Client: The target is 16S rRNA (Guanine(966)-N(2))-methyltransferase RsmD.

Target sequence: MRIIAGRWRSRPLETPEGAETRPTADRARETLFSMLTSRLGSFEGLTVLDLFAGSGALALEALSRGGQQAFLAERAPAARKAIEANIRKLDANARLIANDATALPPAKTPADLIFLDPPYGEGHWAPALASAQAMGWIAPHSWISLETARDEVVEPEGFTLETTRPVGKAALHLLRPTA

Starting binder: SKKKREKKIKQLEIVIKGGIDYFIEKYEGGDFSKKELREFIEIFSNFLEEQIKKFGKKIVIDTLKKVLKQ

Folding the sequences together gives this model.
């Protein structure tokens, strides 16, 4: 797994012990960032929240493309270890702020971009999104990126589904707070 | 529908538990400044107030009691 673009382009990332790297994961990440670039224009200055961070790949990609800072939640010890190694290796302005995405600290600055890439399963992302909103992480201008299984229903209260794009067995969704 | 409302109440329980868990962990860790406490109380009380408007006082209070007994 490697950073796709920006100041860390082609830098390898540590992956969690026991995790597999799939070709579709690289394609999904490339597709997602193409979609985000189209809507944001630039990543410069963005605050990022990554609520199921894994190796930190999504947050670190956003920072590589010009993002200012990233806050990560990840509960698995192997994934947390990989995140810390990747942050240290890149000297990234990023930090782990929680184990449990439903037990977030209050935001000091709302996130401009929120990633939710949970393990596939019923409803894991919805309480995390609700917690992020409750604790001040989501602003009216925020973009929410959610990855789910292809057949999963995405109807979070207070958010408008702007687009859905299938990639293999997954679906990538972009959401905005409902005005 | 009753199922959709029950799911929303279950989600409310999870978020309330998450906030309380954050508070307890921060307090037990000794890293809870007066400013951080004030910020948490403000955000969490605003959240609860919004849920009272949405679900009513009884549901929110019952949910708080349920979480605190766990």
């Amino acid at each position: 797994m490697r950073i796709i673009a920006g100041r860390w382009r082609s830098r390898p990332l540590e992956t969690p012990e026991g995790a597999e790297t799939r070709p579709t994961a690289d394609r999904a990440r490339e597709t997602l960032f193409s979609m985000l670039t189209s809507r944001l224009g630039s990543f410069e200055g963005l605050t990022v929240l990554d609520l199921f961070a894994g190796s930190g790949a999504l947050a670190l990609e956003a920072l590589s493309r010009g993002g200012q800072q990233a806050f990560l939640a990840e509960r698995a010890p192997a994934a947390r270890k990989a995140i810390e190694a990747n942050i240290r290796k890149l000297d990234a302005n990023a930090r782990l702020i929680a184990n449990d995405a439903t037990a977030l600290p209050p935001a000091k600055t709302p996130a401009d971009l929120i990633f939710l890439d949970p393990p596939y399963g019923e409803g894991h992302w919805a309480p995390a999104l609700a917690s992020a909103q409750a604790m001040g992480w989501i602003a009216p201008h925020s973009w929410i990126s959610l990855e789910t299984a292809r057949d999963e229903v995405v109807e979070p209260e207070g958010f408008t589904l702007e687009t859905t794009r299938p990639v293999g067995k997954a679906a990538l969704h972009l959401l905005r707070p409902t005005a | 529908s009753k199922k959709k409302r029950e799911k929303k109440i279950k989600q409310l329980e999870i978020v309330i538990k998450g906030g309380i868990d954050y508070f307890i962990e921060k307090y037990e860790g000794g890293d809870f400044s007066k400013k951080e406490l004030r910020e948490f109380i403000e955000i969490f009380s605003n959240f609860l107030e919004e849920q009272i408007k949405k679900f009513g006082k009884k549901i929110v209070i019952d949910t708080l009691k349920k979480v605190l007994k766990q």

Consultant: All structures and binding effects discussed here are computed estimates, with no experimental test behind them.

Client: The first mutant is Gln11Tyr. In the binder's first helix, Gln11 rests against the target's Ala126, Pro127 and Ala130. How does it fare?

Consultant: It is predicted to bind more weakly, so the starting design remains the baseline. Tyrosine keeps Ala126 and Pro127 but loses Ala130. Its ring may be too bulky to settle against these small helical residues.

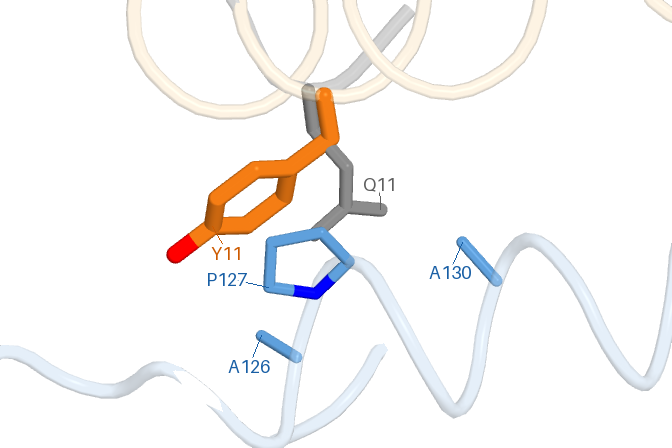
Gln11Tyr beside target Ala126, Pro127 and Ala130, with the old side chain gray, the new one orange and target residues blue. Each close-up shows one of several predicted models, with close polar atoms joined by dashes; a bond that most other predictions lack is treated as absent in the text.

Client: What about Phe40Met? Phe40, on the second helix, touches the target's Pro106 and Met135.

Consultant: Predicted affinity decreases sharply, and the model cannot place the binder reliably. A flexible methionine probably makes a poor replacement for a broad, rigid ring against those nonpolar residues.

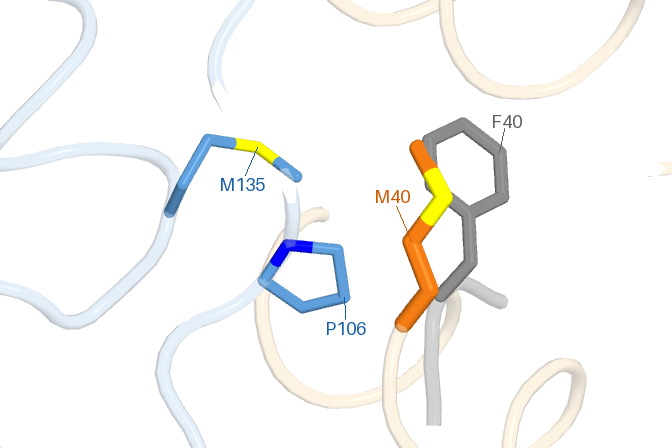
Phe40Met with target Pro106 and Met135.

Client: Lys8, in the first helix, forms a salt bridge with target Glu157. What does Lys8Arg do?

Consultant: It is predicted to be beneficial and becomes the baseline. Arginine retains the salt bridge and also lies against Glu157, so the gain may come from the extra surface of its flat guanidinium group.

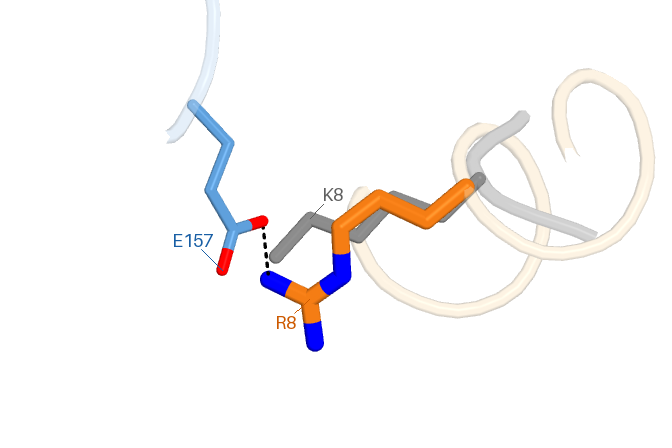
Lys8Arg with target Glu157.

Client: And Phe47Asn, where the second helix meets target Ala134?

Consultant: That is predicted to be strongly deleterious, and no dependable bound arrangement emerges. In this sequence, the small polar amide may be unable to make up for the ring's hydrophobic contact.

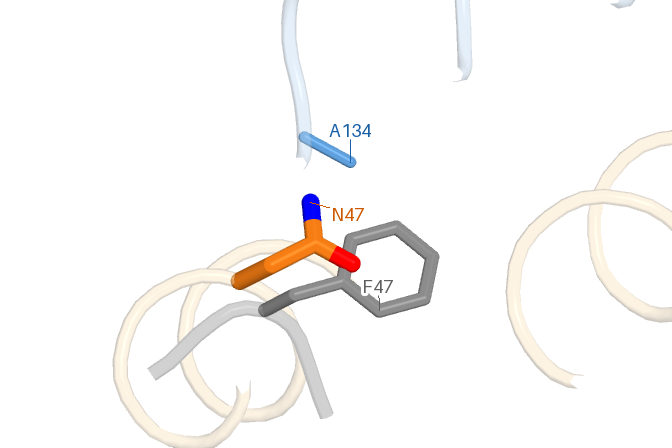
Phe47Asn with target Ala134.

Client: Gly19, in the first helix, only grazes target Thr102. How does Gly19Gln compare?

Consultant: It is far inferior by the score, with the binder's position left uncertain. One possibility is that the surrounding residues leave too little room for a side chain here. The baseline stands.

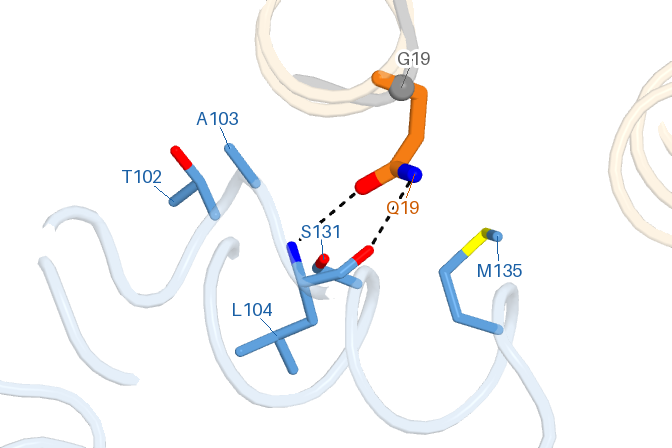
Gly19Gln with target Thr102, Ala103, Leu104, Ser131 and Met135.

Client: Take Arg8Leu/Gly18Ala/Tyr22Phe/Glu39Ile. On the target, Arg8 pairs with Glu157, Gly18 brushes Thr102 and Ala103, Tyr22 lies on Pro105 and Pro106, and Glu39 forms a salt bridge with Lys108.

Consultant: The mutant is predicted to bind much more weakly and has no trustworthy docked structure. It removes the charges for two salt bridges, drops a hydroxyl and adds a methyl close to the target's loop. Any of these could contribute, and their effects cannot be separated.

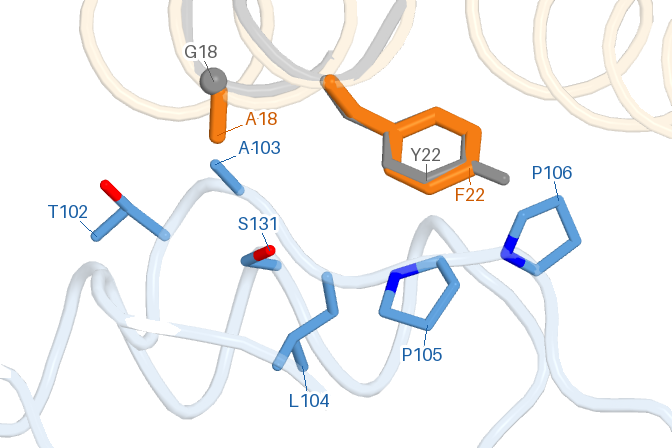
Tyr22Phe and Gly18Ala, laid onto the earlier design's pose, with target Thr102 through Pro106 and Ser131.

Client: What happens with Phe40Tyr, at the ring that contacts target Pro106 and Met135?

Consultant: Predicted affinity falls steeply, and again the binder cannot be placed with confidence. Only a hydroxyl is added, which suggests that this spot has no room for it or no hydrogen-bonding partner to offer.

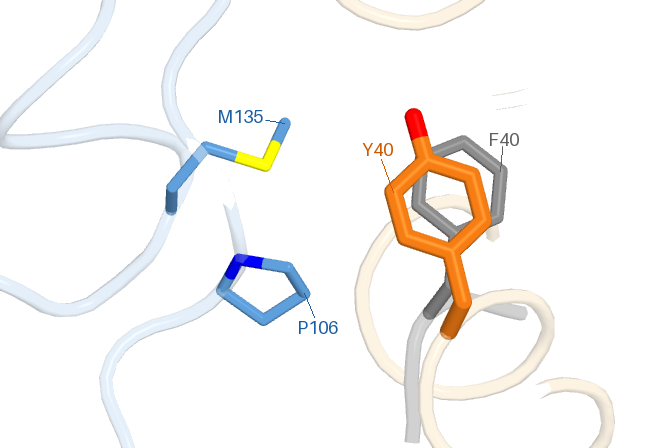
Phe40Tyr with target Pro106 and Met135.

Client: Now consider Gly19Gln/Lys35Glu/Ile43Lys/Phe47Asn. Gly19 skims target Thr102, while Lys35 has no consistent target contact. Ile43 touches the target's Pro106 and Met135, and Phe47 its Ala134.

Consultant: This combination is predicted to bind more tightly, and all four substitutions enter the baseline. Gln19 reaches Met135, Lys43 lies along Met135 and Gly136, and Asn47 still meets Ala134. Glu35 stays clear of the target. Binder Glu39 also gains contact with Pro106, while Phe40 loses it.

Client: How does that square with Gly19Gln and Phe47Asn individually?

Consultant: Each is predicted to be very damaging alone, so context matters. Perhaps the side chains rearrange around Met135 in a way that accommodates both, but no single substitution can take the credit.

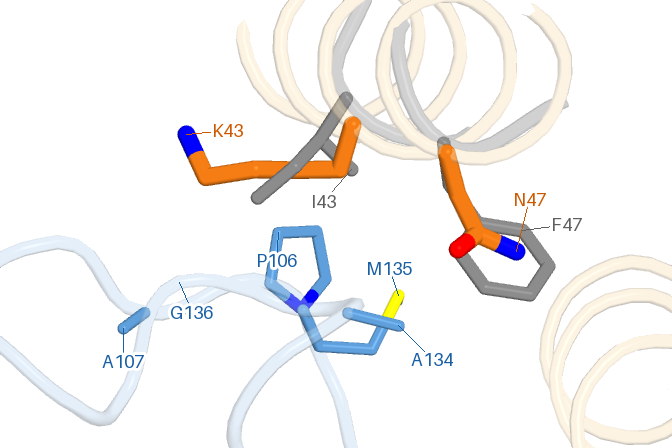
Ile43Lys and Phe47Asn with target Pro106, Ala107, Ala134, Met135 and Gly136.

Client: Val15, in the first helix, sits against target Ala130 and Ser131. What is the prediction for Val15Ile?

Consultant: It is strongly deleterious by the score, so valine stays. Isoleucine holds on to Ala130 but loses Ser131. The helices seem to fit so closely here that one extra carbon disturbs them.

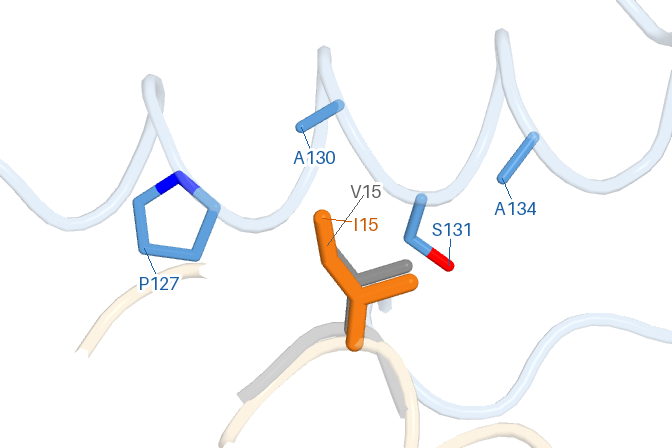
Val15Ile with target Pro127, Ala130, Ser131 and Ala134.

Client: How about Gln11Ile, replacing the glutamine on target Ala126, Pro127 and Ala130?

Consultant: Predicted affinity increases, and Ile11 is carried forward. It touches only Pro127, so broader contact is not the explanation. A compact hydrocarbon side chain may suit the proline ring better than a polar amide or a large tyrosine.

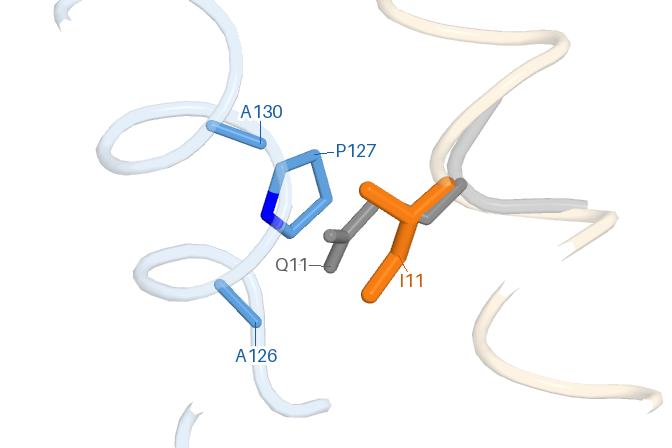
Gln11Ile with target Ala126, Pro127 and Ala130.

Client: In this baseline, Phe40 rests on target Met135. What does Phe40His give?

Consultant: Much weaker predicted binding. Histidine makes only glancing contact with Pro106 and Met135. Binder Tyr22 loses Pro106, and Lys43 shifts from Gly136 toward Pro106. The smaller, more polar ring probably fills the space poorly and unsettles its neighbors.

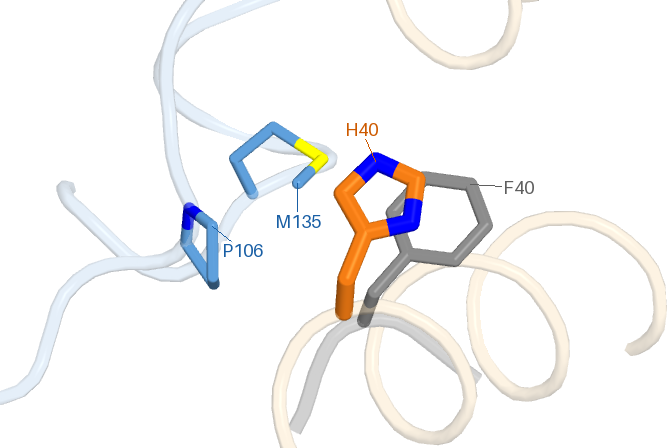
Phe40His with target Pro106 and Met135.

Client: Ile14, in the first helix, contacts target Thr102 and Pro127. How does Ile14Gln do?

Consultant: It is predicted to be neutral, and the baseline keeps isoleucine. Glutamine retains Pro127 and gives up Thr102, while binder Glu39 gains a salt bridge with target Lys108. Those changes may offset each other, or this position may simply tolerate a polar group.

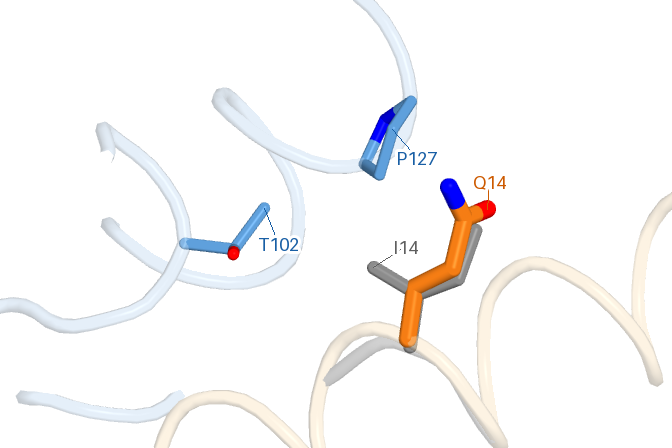
Ile14Gln with target Thr102 and Pro127.

Client: What of Arg8Lys/Tyr22Trp/Lys43Ala/Asn47Leu? Arg8 pairs with target Glu157, and Tyr22 spans the target loop from Ala103 to Pro106. Lys43 touches its Met135 and Gly136, and Asn47 its Ala134.

Consultant: The set is far inferior by the score. Lys8 maintains the Glu157 contacts and Leu47 still meets Ala134, but Trp22 loses Leu104 and Ala43 loses Gly136. A poorer fit at those two spots is plausible, though neither is isolated as the cause.

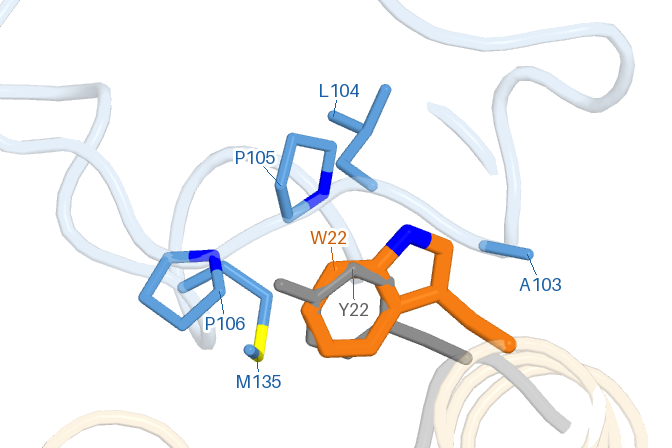
Tyr22Trp with target Ala103, Leu104, Pro105, Pro106 and Met135.

Client: And Tyr22Ala alone, at the first-helix residue covering target Ala103, Leu104, Pro105 and Pro106?

Consultant: Predicted affinity drops a long way, so tyrosine remains. Alanine reaches only Ala103. Aromatic rings stack well against prolines, and losing that coverage of the loop is the likely cost.

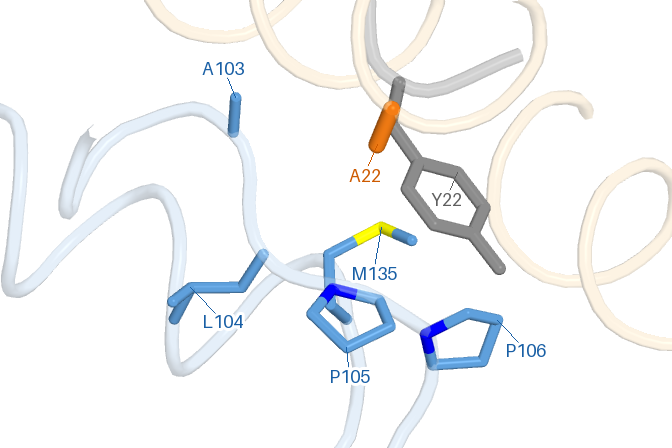
Tyr22Ala with target Ala103, Leu104, Pro105, Pro106 and Met135.

Client: How does Phe40Ile compare, with phenylalanine currently against target Met135?

Consultant: It is predicted to be severely deleterious. Isoleucine touches Pro106 instead of Met135, and binder Lys43 trades Gly136 for Pro106. Tyr22 also loses Leu104, and Arg8 no longer lies against Glu157, although their salt bridge persists. With methionine, tyrosine and histidine also faring badly, this position appears to need phenylalanine's shape as well as its hydrophobicity.

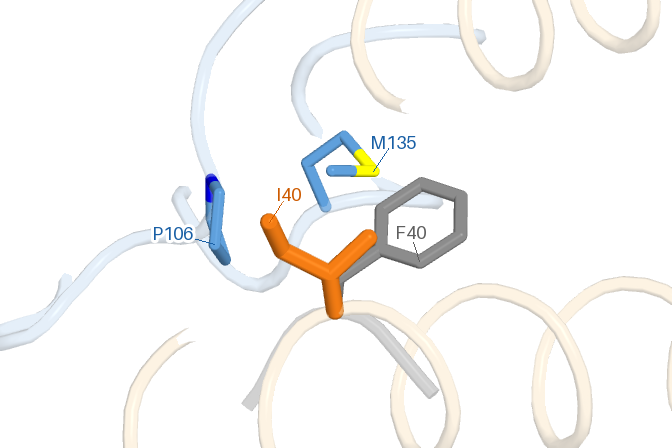
Phe40Ile with target Pro106 and Met135.

Client: Consider Ile14Val/Glu39Gln/Phe40Met/Lys54Ala. On the target, Ile14 meets Thr102 and Pro127, Glu39 meets Pro106, Phe40 meets Met135, and Lys54 just brushes Glu157.

Consultant: This mutant is predicted to bind far more weakly, with no reliable placement on the target. Phe40Met is a reasonable suspect given its result alone, but that comes from an earlier baseline, and the other substitutions may contribute. None is kept.

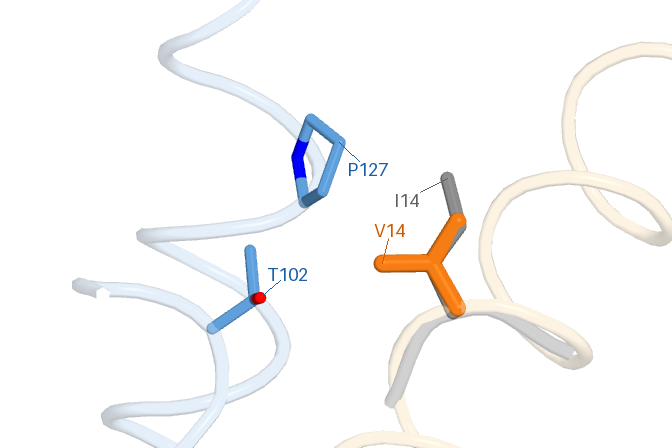
Ile14Val with target Thr102 and Pro127.

Client: Arg8 lies against target Glu157 and forms a salt bridge with it. What does Arg8Glu do?

Consultant: It is predicted to be roughly neutral, and Arg8 stays. Glu8 puts a negative charge near Glu157, and binder Lys4 loses its salt bridge with target Glu155. The contacts do not explain why this costs so little. They caution against treating these charge pairs as essential, despite arginine's earlier advantage over lysine.

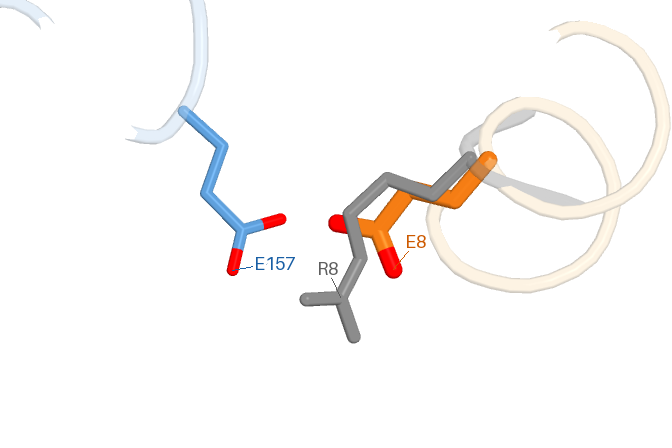
Arg8Glu with target Glu157.

Client: Which design comes out best overall?

Consultant: The one carrying Lys8Arg/Gln11Ile/Gly19Gln/Lys35Glu/Ile43Lys/Phe47Asn. It is predicted to bind much more tightly than the starting design, and its interface is modeled with confidence.

Final binder: SKKKREKRIKILEIVIKGQIDYFIEKYEGGDFSKEELREFIEKFSNNLEEQIKKFGKKIVIDTLKKVLKQ

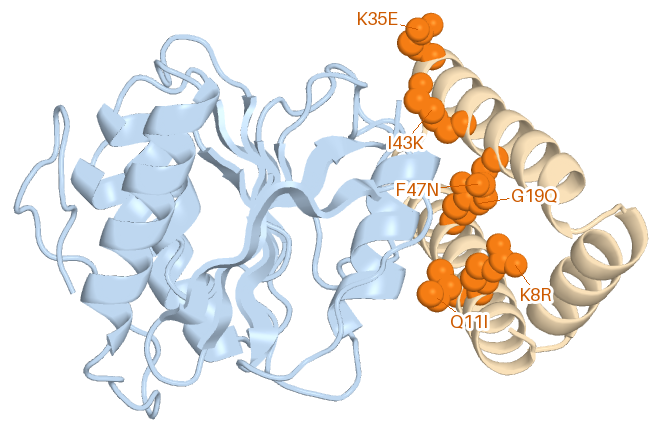
The whole final complex, with the target pale blue, the binder pale orange and side chains that differ from the start as orange spheres.

Client: So what does this target want from a binder?

Consultant: The predictions favor a closely fitted, largely nonpolar center. That means Phe40 against target Met135, Tyr22 across the loop from Ala103 to Pro106, and a small Val15 against Ala130 and Ser131. Beside target Pro127, they prefer a compact hydrophobic residue at binder position 11 and accept either isoleucine or glutamine at 14.

Around the target's Ala134, Met135 and Gly136, they favor Gln19, Lys43 and Asn47 as a group, introduced together with Glu35. Arginine is a reasonable choice at position 8, facing Glu157, although its charge appears dispensable in the final design.

They argue against replacing Phe40, stripping the ring from position 22, enlarging Val15, putting tyrosine at 11, or introducing Gln19 or Asn47 without the accompanying substitutions.